Design review of a minibinder against a DUF7716 domain-containing protein

The target was a DUF7716 domain-containing protein from the Microgenomates group.

Target sequence: MNNQLLSLIHILKNTNNFEWDTTLWCQGKKPFAIYTLCSVFRYGLVEGENPQDPQYIQAQENNLKYALNMAAAQDIVSNLKQQKQNITDDDLLNAFNFYMENDAFIDIKLDI

Starting binder sequence: SNDLSNFAMEGKDENGKEFSVMVKLDLKTLENLSIIVTKNGKEIEIPLEEEFKKEIKSLMKKAQKADEDEQPEIMEEIMEKLIEYAKEKLKELQ

Here is the predicted structure of the unmutated complex.
């Protein structure tokens, strides 16, 4: 059984490398951190999924909980790029955490 | 079994240039730690001091015993230490 554990920031900088119909699973609780441990796999989008799925079991073994679908994570990053030309790691993290808390995209000009 | 876990992380050197880090560790034994840095398409295996390996093993043991509220903080500390170690050793190899 292979584990691919990724930092949250790695995922946010590379959202386009993941399929839109996968899901992001994260260790811990909101708000998340730069190096929050995460995994990305296809699970949790349909009813009746197998609870014995190896990637789901691996997520449980590492205390990862479903956070967000990848399509939404891709939208968060795309939306942020429309607002600011030079995106920092903190910009990505703040946009992600804002979305997780508010179910809405951050508006960085209002965060003055 | 050989259940090596891969951790992918991102770091920045002193000049703000990005590098990526692949860490491998056996999560059952906490042995076989390896760190590979990729920068400008080149892979560099970071030499590991025994004292550092012991420190990471100790922190990982602490993280594995921690509850769900504490574990993420300890894991963040571990990841930061791995990144900073890789950054410093990369500097020495240049």
């Amino acid at each position: 059984m292979n584990n691919q554990l990724l930092s949250l920031i790695h995922i946010l900088k590379n959202t386009n490398n993941f399929e839109w119909d996968t899901t992001l699973w994260c260790q811990g609780k909101k708000p998340f951190a730069i190096y929050t441990l995460c995994s990305v796999f296809r699970y949790g989008l349909v009813e009746g999924e197998n609870p014995q799925d190896p990637q789901y079991i691996q997520a449980q073994e590492n205390n990862l909980k479903y956070a967000l679908n990848m399509a939404a994570a891709q939208d968060i990053v795309s939306n942020l790029k429309q607002q600011k030309q030079n995106i920092t790691d903190d910009d990505l993290l703040n946009a992600f955490n804002f979305y997780m808390e508010n179910d809405a995209f951050i508006d960085i000009k209002l965060d003055i | 079994s050989n259940d090596l876990s891969n951790f992918a992380m991102e770091g920045k050197d002193e000049n703000g240039k990005e590098f990526s880090v692949m860490v491998k560790l056996d999560l059952k034994t906490l042995e076989n730690l390896s760190i590979i840095v990729t920068k400008n398409g080149k892979e560099i295996e970071i030499p590991l001091e025994e004292e550092f390996k012991k420190e990471i093993k100790s922190l990982m043991k602490k993280a594995q015993k921690a509850d769900e509220d504490e574990q993420p903080e300890i894991m963040e500390e571990i990841m930061e230490k791995l990144i900073e170690y890789a950054k410093e050793k990369l500097k020495e190899l240049q």

All structures and binding outcomes described here were predicted by computation, and none was measured in an assay.

The first variant, S5Q/E10D, was predicted to bind better than the starting design. On the binder's first strand, S5 had only grazed target N3, whereas the longer Q5 hydrogen-bonded to the N3 backbone and target Q58 and lay against target N3 and L5. Binder D10 kept the hydrogen bond and packing with target H10 but lost a backbone hydrogen bond to target Y35. Glutamine's reach may explain the gain, though neither replacement was tested alone. Both were carried forward in the current lead.

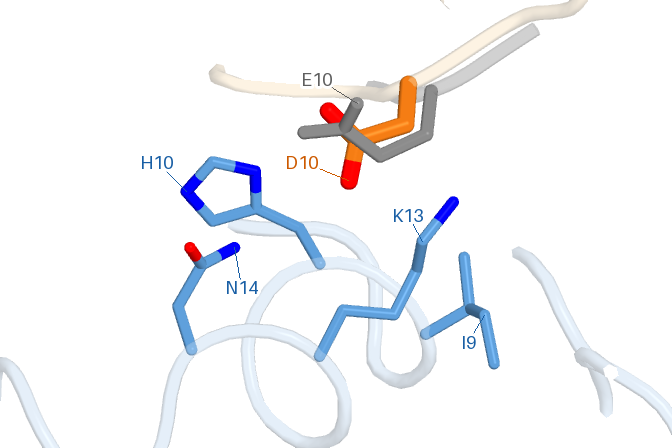
E10D near target I9, H10, K13 and N14, with the old side chain gray, the new one orange and target residues blue. Here and below, any dashes link polar atoms that lie close in one sampled model; the discussion ignores those that don't recur across predictions.

For I83L, the predicted outcome was a loss of affinity. Both side chains rested against target Y35 from the binder's second helix. Elsewhere, binder L4 gained a backbone hydrogen bond to target N2 and binder E76 met target Y35, so the contacts did not explain the loss. I83 was retained.

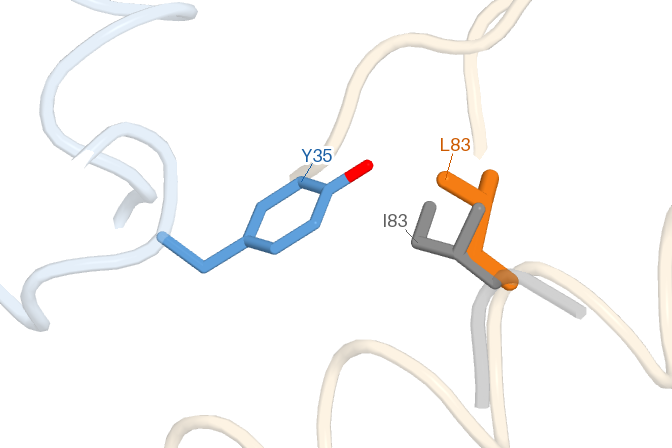
I83L beside target Y35.

D10F probably left the binder holding the target far less tightly, according to the prediction. The small, polar aspartate had hydrogen-bonded to target H10, and with phenylalanine the binder could not be placed reliably. A bulky ring unable to make that bond presumably suited the site poorly, and D10 stayed.

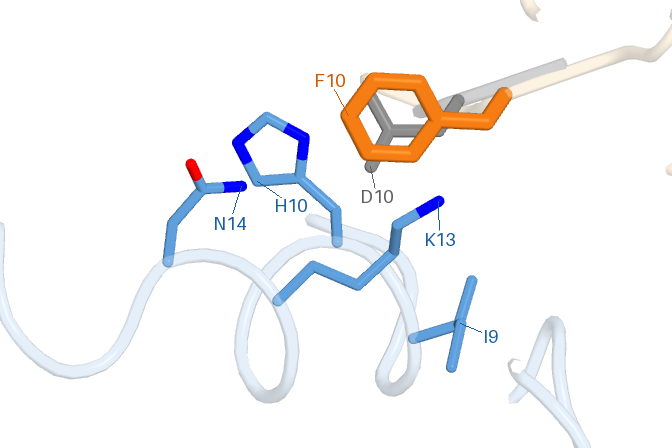
D10F with target I9, H10, K13 and N14.

The model suggested that E18L left affinity lower than in the current lead. On the binder's second strand, E18 had formed a salt bridge with target K13 while lying near the like charge of target D89. The variant gave no dependable structure of the complex and was dropped. The salt bridge may have been worth more than any relief from repulsion.

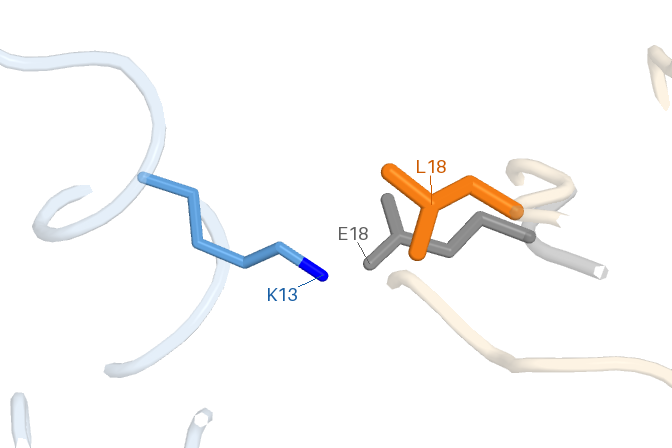
E18L beside target K13.

With A8I, predicted affinity improved. This first-strand position kept its backbone hydrogen bonds to target L5 and S7 and its contacts with target Q4 and H10, and the larger side chain also reached target L6. Isoleucine favors strands, and it likely added hydrophobic contact without disturbing the pairing between the chains. The variant became the current lead.

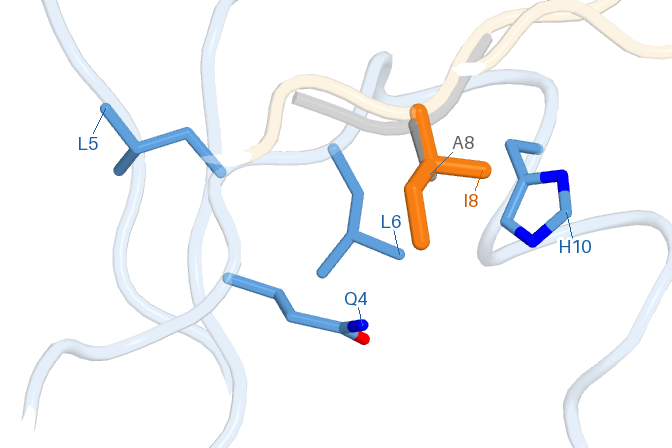
A8I among target Q4, L5, L6 and H10.

For the Q5S/M9P variant, modelled binding was far worse. Binder S5 gave up the hydrogen bonds to target N3 and Q58, while P9, like M9, made only glancing contact. Next to it, binder I8 lost its backbone hydrogen bonds to target L5 and S7 and its contact with target Q4. Proline restricts the backbone and plausibly distorted the strand, but its effect was not separated from that of Q5S. Neither replacement was kept.

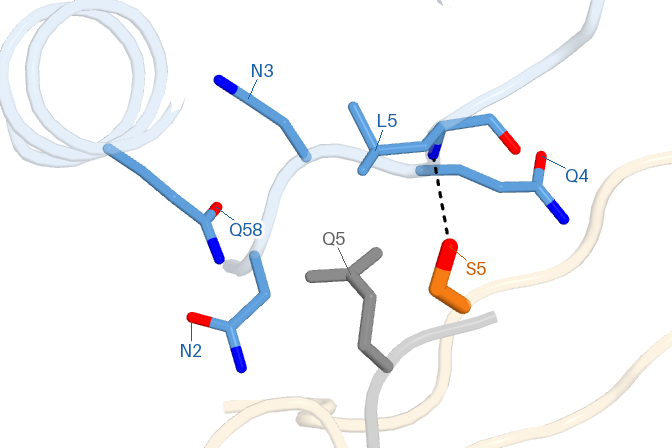
Q5S with target N2, N3, Q4, L5 and Q58.

The prediction for F7Y was a loss of affinity. Either ring, projecting from the binder's first strand, lay against target L5 and L37, so the contacts showed no clear cause. The added hydroxyl may have been costly to bury beside leucines. F7 remained.

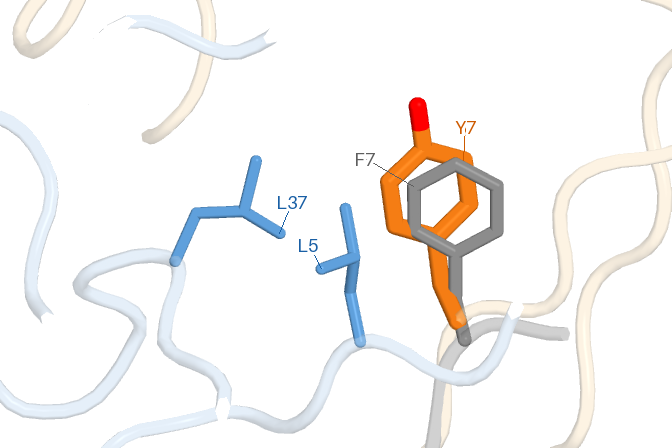
F7Y beside target L5 and L37.

M9P/P72V was expected to leave the binder attached far less tightly. In the current lead, M9 had brushed target S7, and P72 in the second helix had sat against target Q27 and G28. No trustworthy arrangement emerged for the variant, which was set aside. M9P had now appeared in two large losses, which cast suspicion on proline in the strand without clearing P72V.

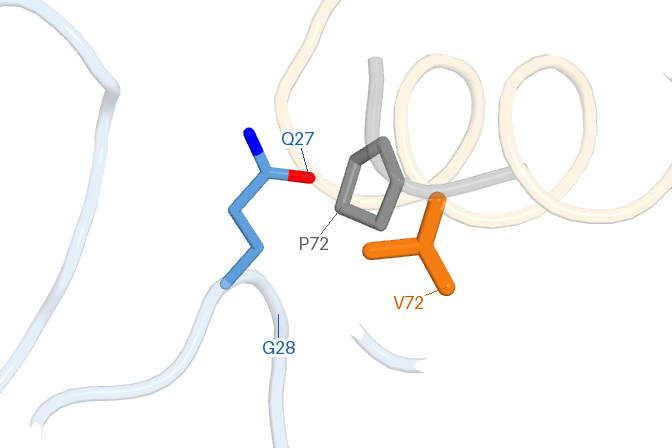
P72V beside target Q27 and G28.

The model suggested that L4M left affinity about where it was. Neither side chain at this binder loop position kept a consistent contact with the target, which probably explained the indifference. The current lead kept L4.

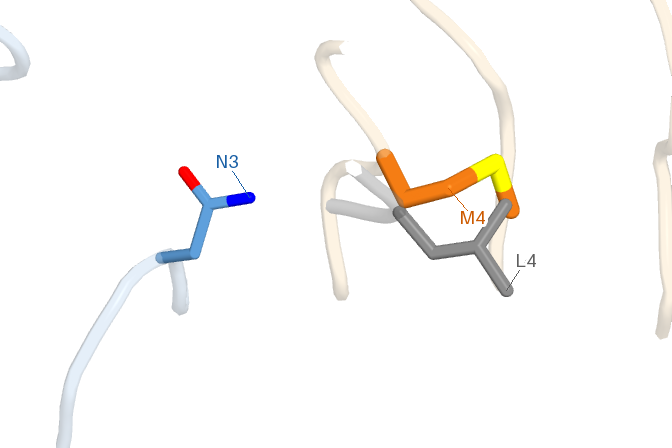
L4M near target N3.

With K12L, predicted affinity worsened. K12, on the binder's first strand, had made only marginal contact with target D89, and leucine made no lasting contact at all. A weak attraction between opposite charges may have been lost, although the evidence was thin. The replacement was not adopted.

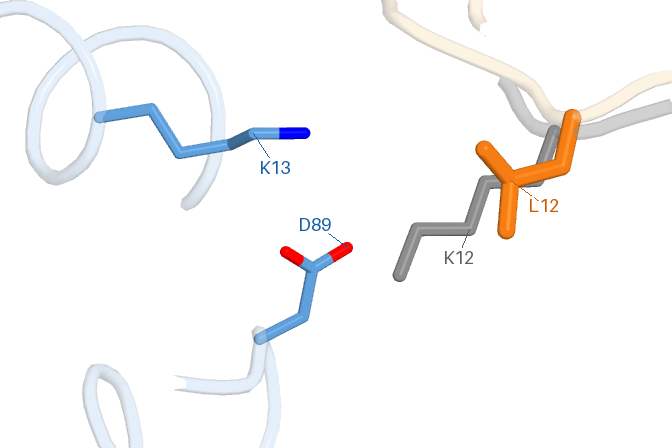
K12L with target K13 and D89.

The D3F/D69Y variant was computed to bind worse. Binder position 3, in a loop, had no stable contact before or after. In the second helix, Y69 hydrogen-bonded to target K29 and leaned against it, in place of the salt bridge made by D69. Losing that charge pair was a plausible cause, though D3F could have contributed. Both aspartates stayed.

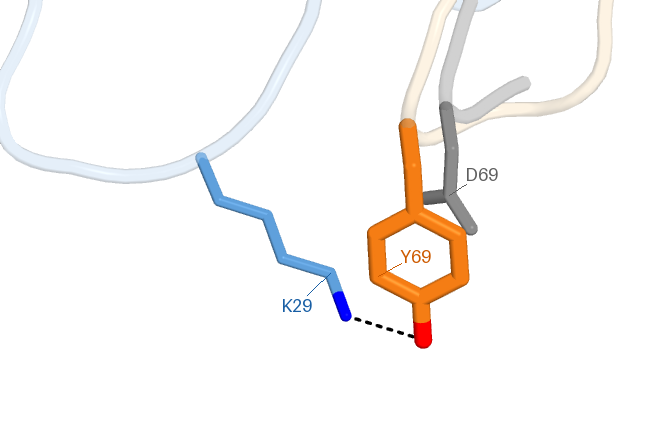
D69Y beside target K29.

For F7M, the predicted result was reduced affinity. Binder F7 had spanned target L5 and L37, whereas methionine met only L5. Together with F7Y, this suggested a patch that preferred a broad, wholly nonpolar ring, and F7 was again retained.

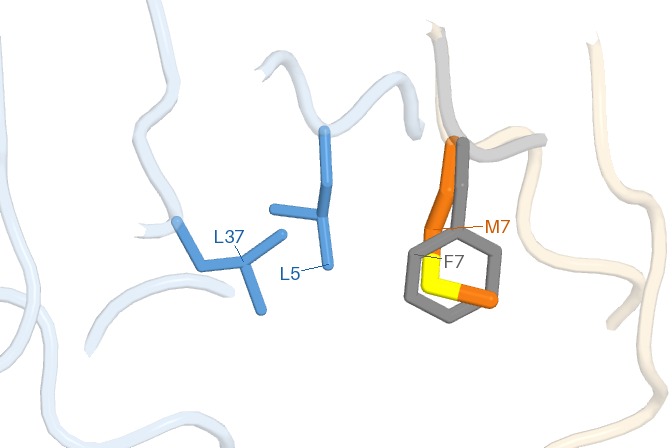
F7M with target L5 and L37.

P72A probably left the binder gripping the target more tightly, by the model's estimate. Binder A72 still touched target Q27 but no longer G28, and binder Q71 stopped resting against Q27, while binder E76 gained a hydrogen bond to target T36. The contacts alone did not settle the cause, but alanine may have let the second helix sit more favorably than proline did. This variant became the current lead.

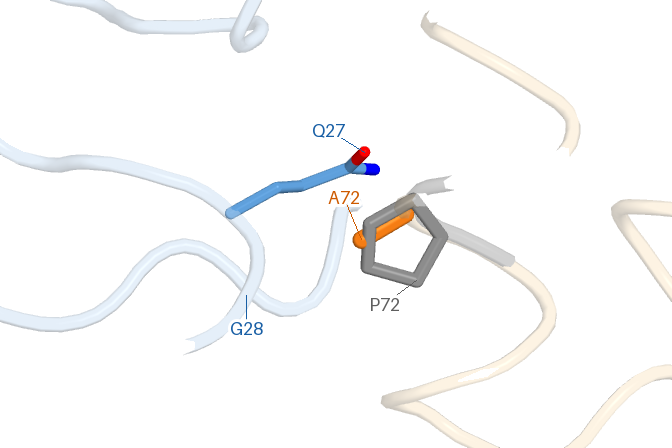
P72A with target Q27 and G28.

The model suggested that E80D left affinity far lower than before. Both residues contacted target Y35 from the binder's second helix, and binder N6 gained a contact with target Q4, none of which accounted for so large a loss. Aspartate's shorter reach and poorer fit to helices were possible reasons. E80 was kept.

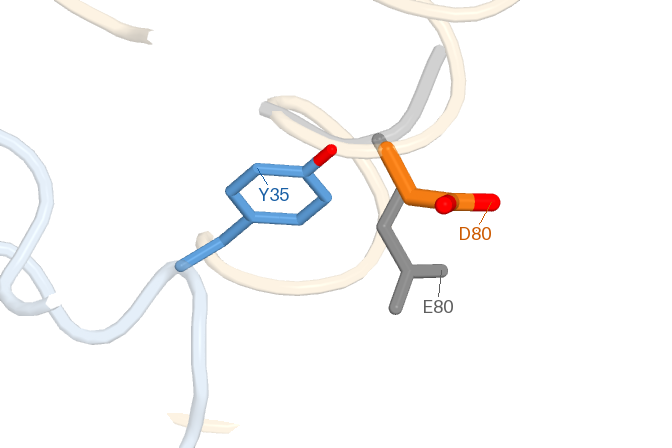
E80D beside target Y35.

With E76V, computed affinity improved. This second-helix position exchanged a hydrogen bond to target T36 for packing against target A33 and Y35. Binder M9 also came against Y35, and binder D10 regained a backbone hydrogen bond to it. A compact nonpolar side chain seemed to help both helix and strand close around the tyrosine. The replacement joined the current lead.

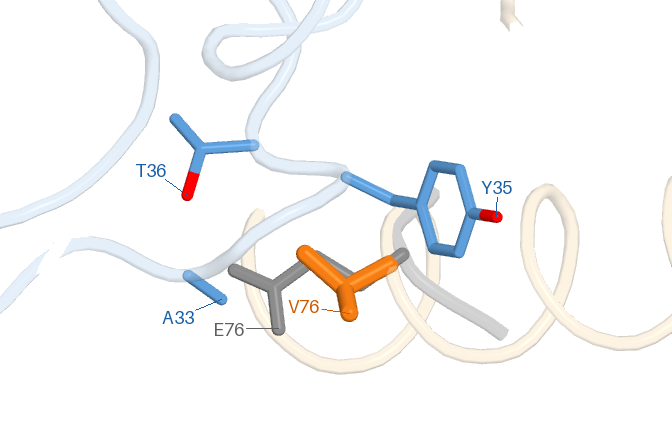
E76V among target A33, Y35 and T36.

The N6S variant was predicted to bind about as well as the current lead. Like asparagine, serine on the binder's first strand paired through its backbone with target N3 and L5 and touched target Q4. The position apparently worked mainly through its main chain, and N6 was left in place.

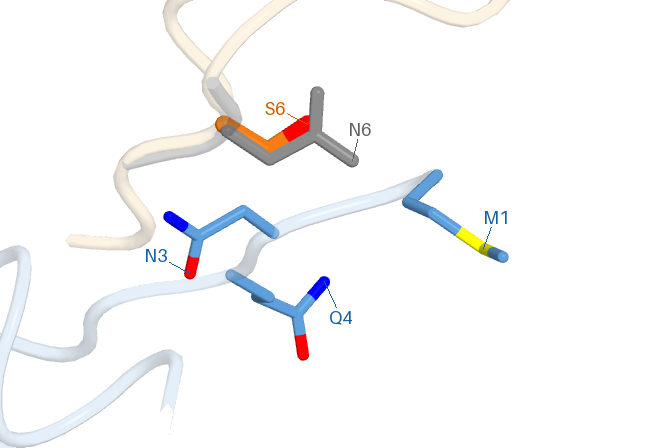
N6S with target M1, N3 and Q4.

The best design overall carried S5Q/A8I/E10D/P72A/E76V. It was predicted to bind far better than the starting design, and its interface was modelled with confidence.

Final binder sequence: SNDLQNFIMDGKDENGKEFSVMVKLDLKTLENLSIIVTKNGKEIEIPLEEEFKKEIKSLMKKAQKADEDEQAEIMVEIMEKLIEYAKEKLKELQ

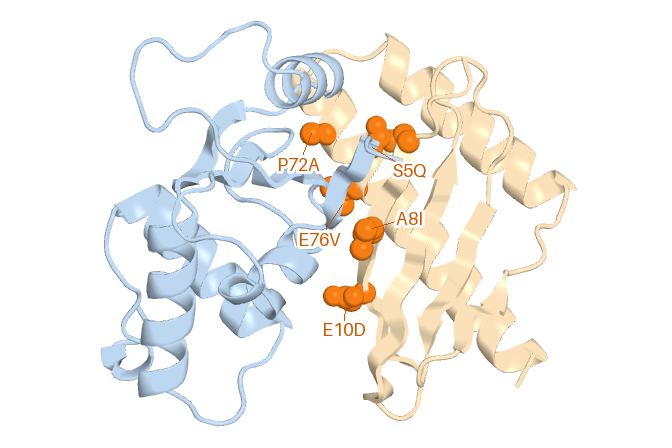
The whole final complex, with the target pale blue, the binder pale orange and side chains that differ from the start as orange spheres.

The predictions favored a binder whose first strand paired with target N3, L5 and S7 through the backbone of binder positions 6 and 8. Position 6 accepted asparagine or serine, position 7 did best with phenylalanine against target L5 and L37, and position 8 preferred isoleucine to alanine. Binder Q5 and D10 were favored as a pair, offering a long polar side chain to target N3 and a small acidic one to target H10.

On the binder's second helix, the predictions favored alanine at 72 and a largely nonpolar face over target A33, Y35 and L37, formed by M75, V76, M79 and I83, with glutamate at 80. They also favored keeping binder K12 and the acidic E18 and D69, the latter two opposite target K13 and K29. Binder E68 formed a salt bridge with target K65 but was never varied.

The changes to avoid, judged by the largest predicted losses, were phenylalanine at binder position 10, aspartate at 80 and probably proline at 9, which was only tried alongside other replacements. Variants that removed a salt bridge also fared worse, as did the seemingly conservative F7Y and I83L.